The target is a PilZ domain-containing protein from Nitrospirota: MIECREHPRIPLELQVFFSTAGHTEIREGTTFDISAGGCAVTSSTPVNPGAGVRLLIRATDLGSPITVHAASVRWARYGEFGVEFLNLTDLDRSRLSRLLHVVAPRSSPRN

The starting antibody Fv, numbered sequentially along each chain: VH: QVQLVQSGAEVKKPGASVKVSCKAFGYTFTNSYIHWVRQAPGQGLEWVGWIDAGNGNTNYAQKFQGRVTMTRDTSISTAYMELSRLRSDDTAVYYCAREIRGDLKVDIWGQGTMVTVSS VL: DIQMTQSPSSVSASVGDRVTIACRASESVNFMLNWYQQRPGKAPQLLIYADDNLQSGVPSRFSGSGSGTDFTLTINSLQPEDFATYYCQQTDSAPTTFGGGTKLEIK

Predicted structure:
């Protein structure tokens, strides 16, 4: 299997607020990379792989945060976790795409 | 090109210390963990610990607690492993290996540093 | 600590054979199992990461399978360059432990 990333991961630190499914408490973290399909977050709040989360990603360029209505935790360890986005509106997907184009420095993790 | 280059072979007496270096090239050093793994002659791989190159946090295998110190110098993209109070069963090749944060793989290994402990 | 038990410790095989190598974790490993090849005198090289993902540049005759506690590396149609020692490693939690290794020898 050749490792192909459908979407390049951009090193980008943004404030994120999230909640896990079935919980009302809003937790805070910071992204350390983002792609069109997911992001990785540093947070002191433990999460479990497979858990559903909702995320609000603050991007200063866009005015209002990008809302990820459903995401799934793909991995978690060492106070970090990665999520796959499952439900973004077309509007938020477009906002995310513009964010990644404006700030993308030609990501190096691929190639 | 992405690579890790380690310091040269060392010969030490029991009770001494050794410090092995691992210089990173071709990628953002601070966006990685550096693992240290050793292999005694004819034996398998043994994890010693890791250091987060970005913030300096470490994790050591229990066996090495109190004898190993891992550090890094971000200005020269270099990680270090120091092992103290050496004994003959510390004789091994010591490897550094990188893991880019979020990639979930330990993909690039240094060439190894032979440390020989003999009286 | 998660212990990794690797079997067999050695296997003899011919070029063209199919070989499987097993790795068992003492606790479930969440998506964090790697496989390495090590030729004599060389550093380990990553083959498979995150249970079943093939590292770039590794031939497709290598594959990983399994989940939870039981994992398998499969080599289809062995080539002369595949005679080496193979290790699994879990990176789910520190210490990020290795299996004992499997030496693959030419028959």
């Amino acid at each position: 299997m050749i490792e192909c990333r459908e979407h390049p991961r951009i090193p980008l630190e943004l404030q994120v607020f999230f909640s896990t499914a079935g919980h009302t408490e809003i937790r805070e973290g910071t992204t350390f990379d983002i792609s069109a399909g997911g992001c990785a977050v540093t947070s002191s709040t433990p999460v479990n792989p497979g858990a559903g989360v909702r995320l609000l990603i603050r991007a200063t360029d866009l005015g209002s945060p990008i809302t990820v209505h459903a995401a799934s935790v793909r991995w978690a360890r060492y106070g970090e976790f990665g999520v796959e986005f499952l439900n973004l509106t077309d509007l938020d997907r477009s906002r995310l795409s513009r964010l990644l184009h404006v700030v993308a420095p030609r990501s190096s993790p691929r190639n | 090109q992405v690579q890790l280059v380690q310091s040269g072979a060392e010969v030490k007496k029991p009770g001494a210390s050794v410090k092995v270096s691992c210089k990173a090239f071709g990628y953002t050093f601070t966006n990685s963990y550096i693992h240290w793994v050793r292999q005694a002659p004819g034996q398998g791989l043994e994890w010693v610990g890791w250091i987060d190159a970005g913030n300096g946090n470490t994790n050591y295998a229990q066996k090495f607690q109190g004898r190993v110190t891992m550090t890094r110098d971000t200005s020269i993209s270099t990680a270090y492993m120091e092992l103290s109070r050496l004994r003959s069963d510390d004789t091994a090749v010591y490897y550094c290996a990188r893991e880019i944060r979020g990639d979930l793989k330990v993909d690039i290994w240094g060439q190894g540093t032979m440390v020989t402990v003999s009286s | 600590d998660i212990q990794m038990t690797q079997s067999p410790s050695s296997v003899s095989a011919s070029v063209g054979d199919r070989v499987t190598i097993a790795c068992r974790a003492s606790e479930s490993v969440n998506f964090m199992l790697n496989w390495y090849q090590q030729r004599p005198g060389k550093a380990p090289q990553l083959l498979i990461y995150a249970d079943d993902n093939l590292q770039s540049g590794v031939p497709s005759r290598f594959s990983g399978s399994g989940s939870g506690t039981d994992f398998t590396l499969t080599i289809n149609s062995l080539q002369p360059e595949d005679f080496a020692t193979y290790y699994c490693q879990q990176t789910d939690s520190a210490p990020t432990t290795f299996g004992g290794g499997t030496k693959l020898e030419i028959k």

Every structure and binding effect described here is predicted by computer, not measured.

What happens when the starting design takes heavy-chain Gly102Tyr in CDR-H3 and light-chain Ala94Leu in CDR-L3?

Result: The candidate ranks far worse. Heavy-chain Gly102 makes a backbone hydrogen bond to target Arg9, while light-chain Ala94 only grazes target Tyr78. With both enlarged, the antibody cannot be placed reliably on the target. A tyrosine ring may not fit where glycine sits, but the two swaps cannot be judged separately.

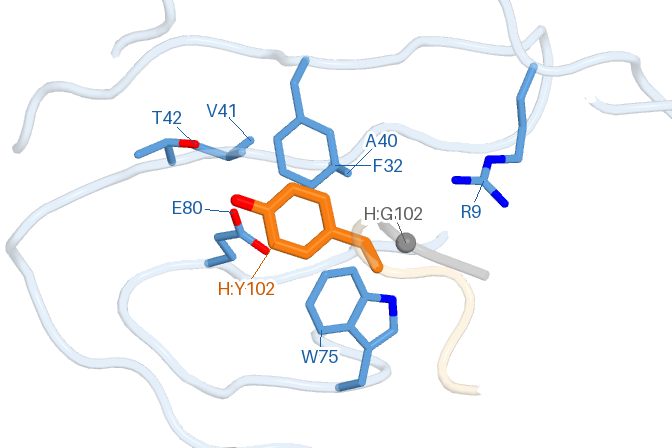
Heavy-chain Gly102Tyr laid onto the earlier pose near target Arg9, Phe32 and Trp75, with the old residue gray, the new one orange and target residues blue. Throughout, dashed lines are the polar contacts of just the one model drawn; the discussion ignores those that don't recur across predictions.

How does the starting design respond to heavy-chain Arg101Lys in CDR-H3?

Result: It is a predicted loss. The arginine lies against target Phe32, hydrogen-bonds to Thr42, forms a salt bridge with Glu80 and makes a backbone hydrogen bond to Arg9. The lysine version has no dependable pose. Lysine keeps the charge, so the missing ingredient is probably arginine's reach and its flat, hydrogen-bonding guanidinium group.

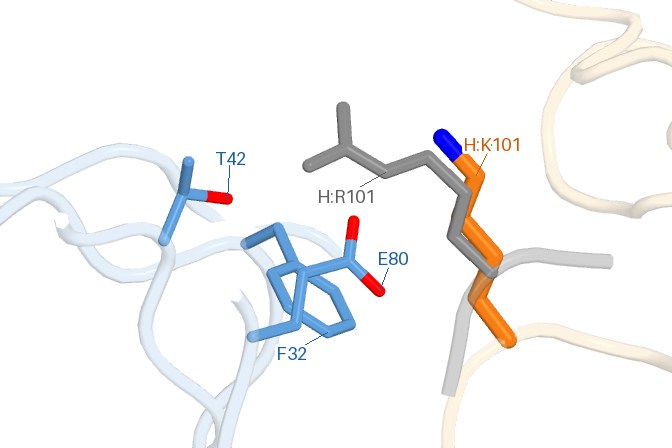
Heavy-chain Arg101Lys with target Phe32, Thr42 and Glu80.

What does heavy-chain Gly102Asp do on its own?

Result: The predicted loss is large. The arrangement in which glycine's backbone bonds to target Arg9 gives way to an uncertain one. Although aspartate could in principle pair with that arginine, both replacements tried here suggest that the loop needs glycine's small size or backbone freedom.

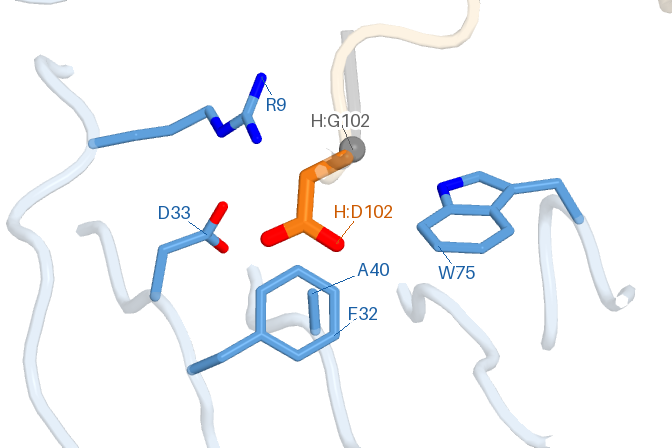
Heavy-chain Gly102Asp laid onto the earlier pose near target Arg9, Phe32 and Asp33.

Where does a candidate with heavy-chain Tyr33Arg in CDR-H1 and light-chain Met32Ile in CDR-L1 rank?

Result: It ranks worse, so the start remains the best design so far. Heavy-chain Tyr33 hydrogen-bonds to target Glu80, and light-chain Met32 rests against target Trp75 and Arg77. Arginine might seem a natural partner for the glutamate, but the new complex is too uncertain to show such a pairing or to reveal which swap costs more.

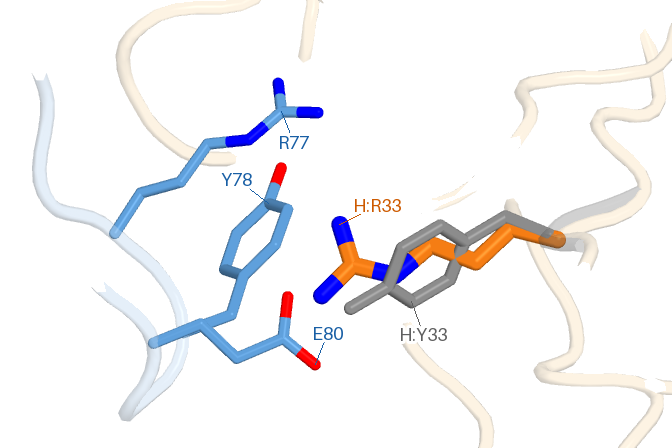
Heavy-chain Tyr33Arg laid onto the earlier pose near target Arg77, Tyr78 and Glu80.

What comes of pairing heavy-chain Asn31Arg in CDR-H1 with light-chain Met32Leu?

Result: The pair brings a predicted gain, and both swaps are carried forward. Heavy-chain Asn31 has no steady partner, whereas the longer arginine reaches target Pro11. Light-chain Leu32 meets target Trp75 and Arg77 more lightly than methionine does.

The pose also shifts. Heavy-chain Leu104 and light-chain Tyr49 and Ala50 settle against target Ile2, while heavy-chain Trp50 loses its hydrogen bond to target Tyr78. The added packing may outweigh what is given up, though neither swap can be credited alone.

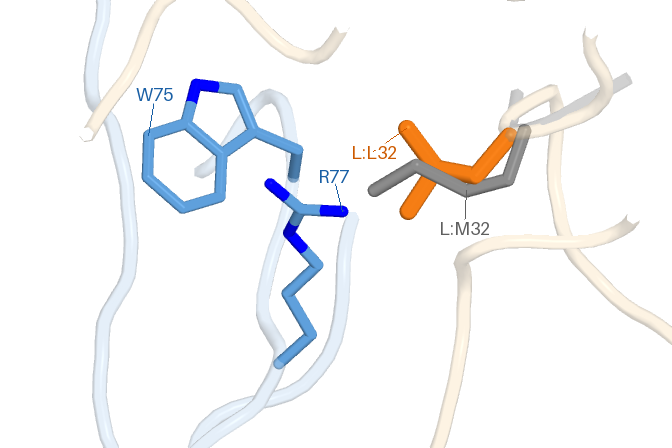
Light-chain Met32Leu with target Trp75 and Arg77.

On this new background, how do heavy-chain Trp50Gln in CDR-H2 and light-chain Asp92Thr in CDR-L3 fare?

Result: Together they rank worse. Heavy-chain Gln50 still lies against target Tyr78 and adds a hydrogen bond to it, and light-chain position 92 only brushes target Ala76 and Arg77 either way. Heavy-chain Thr28 and Arg31 pick up target Asn111, while light-chain Tyr49 leaves target Ile2. Tryptophan's broad ring may be worth more than the new hydrogen bond, although removing the light-chain charge could also matter.

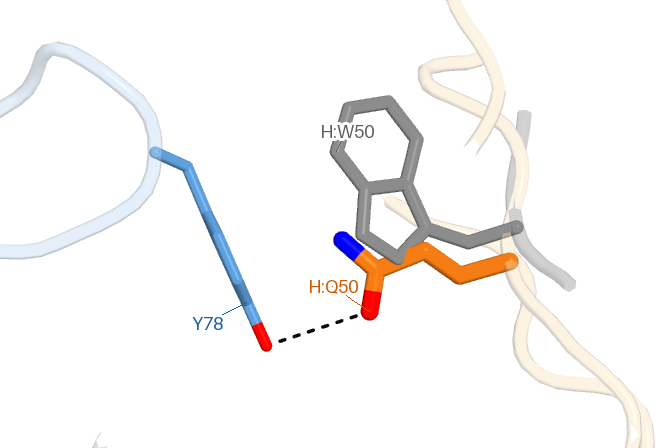
Heavy-chain Trp50Gln with target Tyr78.

What is the effect of heavy-chain Arg101Glu?

Result: This candidate ranks far worse than the best design so far. It removes the arginine that joins target Phe32, Thr42 and Glu80, and no trustworthy pose emerges. Glutamate would put a negative charge beside target Glu80, probably turning an attraction into a repulsion.

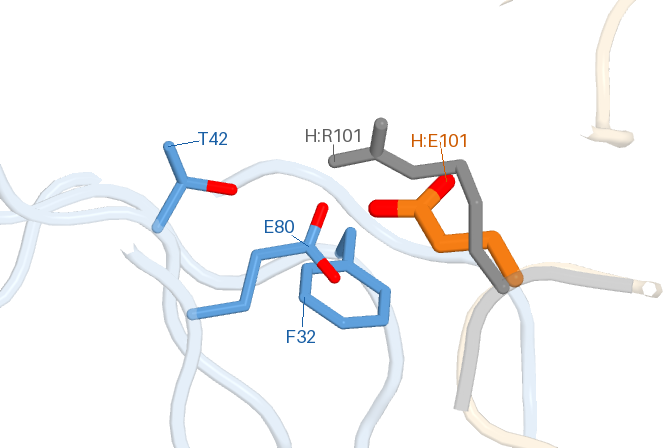
Heavy-chain Arg101Glu laid onto the earlier pose near target Phe32, Thr42 and Glu80.

How do heavy-chain Asp103Glu in CDR-H3 and light-chain Phe31Tyr in CDR-L1 compare with the best design so far?

Result: The ranking is about level, and neither swap is kept. Heavy-chain Asp103 forms a salt bridge with target Arg9, which the longer glutamate does not maintain. Light-chain Phe31 lies against target Arg74 and Trp75; tyrosine keeps only the Arg74 packing but hydrogen-bonds to that residue's backbone. The contacts with target Ile2 also go. Gains and losses may cancel, or these contacts may count for little.

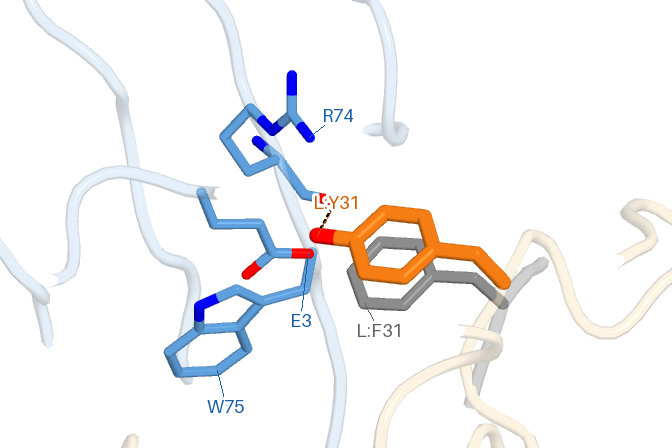
Light-chain Phe31Tyr with target Glu3, Arg74 and Trp75.

What follows from heavy-chain Leu104Glu in CDR-H3 together with light-chain Thr91Arg in CDR-L3?

Result: A large predicted loss follows. Heavy-chain Leu104 makes nonpolar contact with target Ile2 and Trp75, and light-chain Thr91 holds target Arg77 through backbone and side-chain hydrogen bonds. The candidate's placement is unresolved, but either swap could plausibly hurt: one puts a charge against a hydrophobic patch, and the other brings a positive charge toward an arginine.

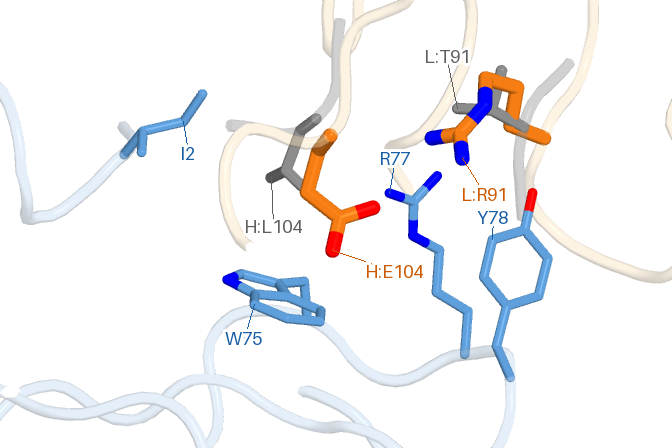
Heavy-chain Leu104Glu and light-chain Thr91Arg laid onto the earlier pose near target Ile2, Trp75, Arg77 and Tyr78.

Where do light-chain Asn30Met in CDR-L1 and light-chain Ser93Thr in CDR-L3 leave the design?

Result: It ranks far worse. The methionine sits against target Pro49, as the asparagine does, and the threonine gives up serine's faint contact with target Tyr78. Packing with target Ile2 disappears, but the previous level-ranking candidate loses that too. The contacts do not explain a loss this large.

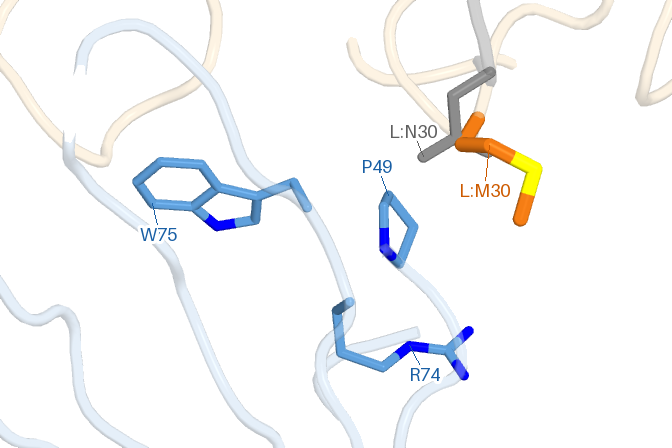
Light-chain Asn30Met with target Pro49, Arg74 and Trp75.

How does heavy-chain Glu99Trp in CDR-H3 fare?

Result: The swap gives a large predicted loss. The glutamate forms a salt bridge with target Arg77, and with tryptophan there the antibody finds no convincing position. Losing the charge pair and having to accommodate a bulky ring are both likely causes.

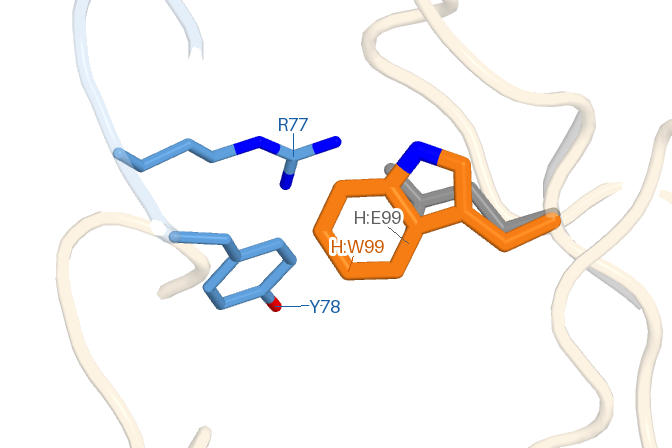
Heavy-chain Glu99Trp laid onto the earlier pose near target Arg77 and Tyr78.

What happens with heavy-chain Arg101Asn plus light-chain Thr96Lys in CDR-L3?

Result: The candidate ranks far worse, and its pose is uncertain. Asparagine is neutral and probably too short to span target Phe32, Thr42 and Glu80 as arginine does. Light-chain Thr96 only skims target Tyr78, and a long, charged lysine there may add a cost of its own.

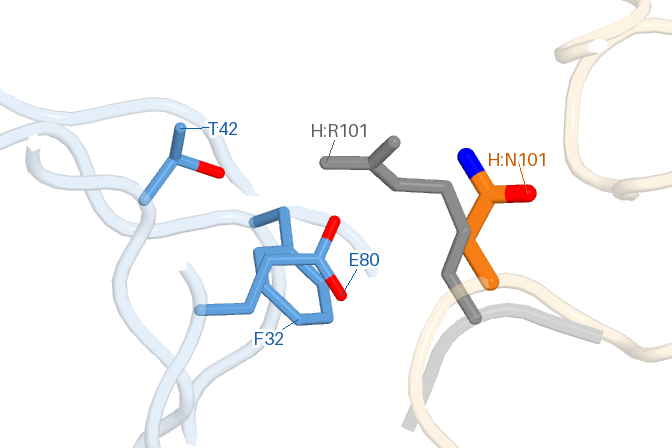
Heavy-chain Arg101Asn laid onto the earlier pose near target Phe32, Thr42 and Glu80.

What does light-chain Thr96Val do by itself?

Result: It ranks better and becomes the best design so far. Valine, like threonine, makes only glancing contact with target Tyr78, and light-chain Tyr49 and Ala50 come away from target Ile2. These contacts do not account for the gain. Exchanging a hydroxyl for a methyl preserves the shape, so the position may simply prefer a small nonpolar residue.

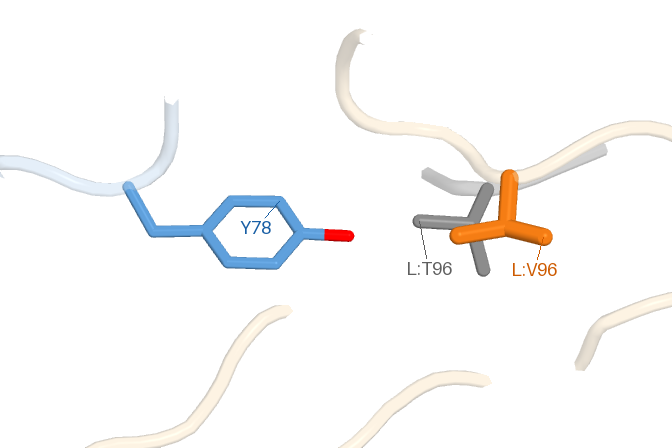
Light-chain Thr96Val with target Tyr78.

How does heavy-chain Arg101Lys rank when combined with light-chain Val96Tyr?

Result: The combination ranks far worse. The arginine that engages target Phe32, Thr42 and Glu80 is gone, a large ring replaces the valine at the edge of target Tyr78, and the complex cannot be modelled with confidence. Lysine alone is already a loss in the starting design, and crowding by the tyrosine may deepen it.

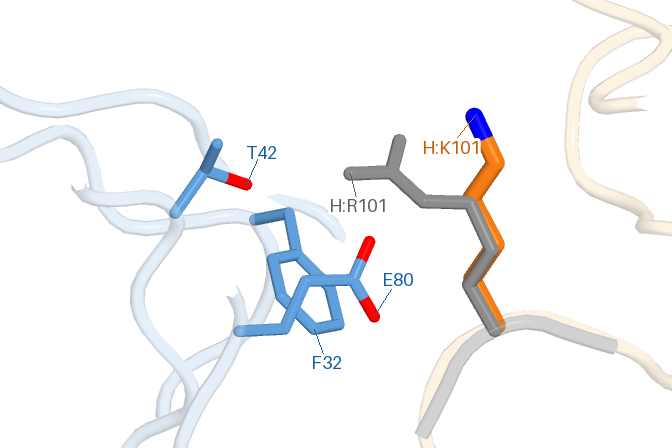
Heavy-chain Arg101Lys laid onto the earlier pose near target Phe32, Thr42 and Glu80.

What about heavy-chain Arg101Lys with light-chain Asn53Glu in CDR-L2?

Result: The predicted loss is large. Lysine stays against target Phe32 but lacks arginine's hydrogen bond to Thr42 and salt bridge with Glu80. Light-chain position 53 has no lasting target contact before or after. Elsewhere, light-chain Asn30 loses a hydrogen bond to the backbone of target Arg74, and light-chain Phe31 parts from target Arg74 and Trp75. This supports the idea that positive charge alone cannot replace the arginine, though the light-chain swap may contribute.

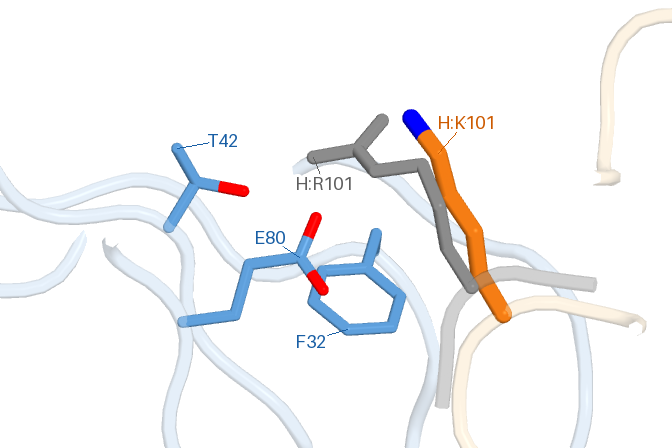
Heavy-chain Arg101Lys with target Phe32, Thr42 and Glu80.

What is the effect of heavy-chain Asp52Leu in CDR-H2?

Result: The swap is a predicted gain and is kept. The aspartate sits close to target Glu80, negative beside negative. Leucine is neutral and hardly meets that glutamate, while heavy-chain Tyr33 now lies against it as well as hydrogen-bonding to it. The benefit probably comes from relieving repulsion more than from any contact leucine makes.

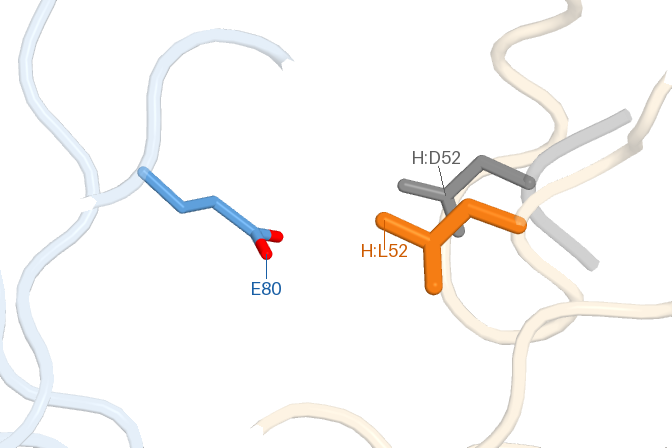
Heavy-chain Asp52Leu with target Glu80.

This last candidate is the best overall, carrying heavy-chain Asn31Arg and Asp52Leu with light-chain Met32Leu and Thr96Val. It ranks far better than the start, and its interface is predicted with confidence.

Its sequence: VH: QVQLVQSGAEVKKPGASVKVSCKAFGYTFTRSYIHWVRQAPGQGLEWVGWILAGNGNTNYAQKFQGRVTMTRDTSISTAYMELSRLRSDDTAVYYCAREIRGDLKVDIWGQGTMVTVSS VL: DIQMTQSPSSVSASVGDRVTIACRASESVNFLLNWYQQRPGKAPQLLIYADDNLQSGVPSRFSGSGSGTDFTLTINSLQPEDFATYYCQQTDSAPVTFGGGTKLEIK

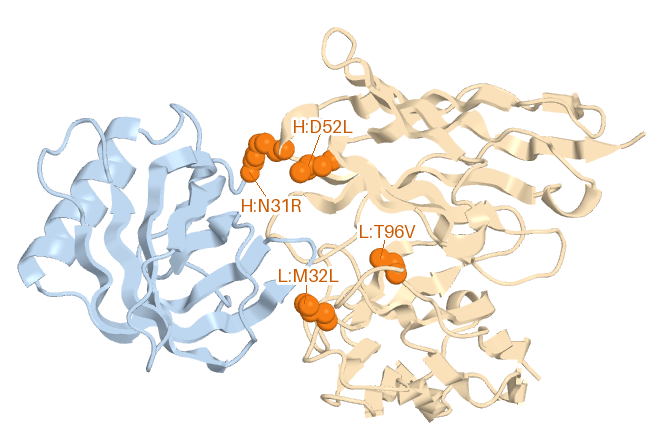
The whole final complex, with the target pale blue, the binder pale orange and side chains that differ from the start as orange spheres.

The predictions favor a binder that complements two charged residues on the target's strands, Glu80 and Arg77. Target Glu80 wants arginine at heavy-chain 101, which also reaches target Phe32 and Thr42. Heavy-chain Tyr33 supports that contact, and neutral leucine is preferred to aspartate at heavy-chain 52. Target Arg77 is best served by the negative charge of heavy-chain Glu99 and the hydrogen bonds of light-chain Thr91.

Around this core, the favored design sets aromatic and nonpolar side chains against the target's rings: heavy-chain Trp50 meets target Tyr78, and heavy-chain Leu104 and light-chain Phe31 meet target Trp75. Light-chain Asn30 offers a polar group to the backbone of target Arg74. Heavy-chain Arg31, against target Pro11, is favored jointly with light-chain Leu32. Small residues matter too, with glycine preferred at heavy-chain 102 and valine at light-chain 96.

The predictions argue against replacing heavy-chain Arg101, even with lysine, against adding a side chain at heavy-chain 102, and against trading heavy-chain Glu99 for a bulky ring. They also disfavor acidic residues beside target Glu80 and, less certainly because the swaps come together, a negative charge against target Trp75 or a positive one beside target Arg77.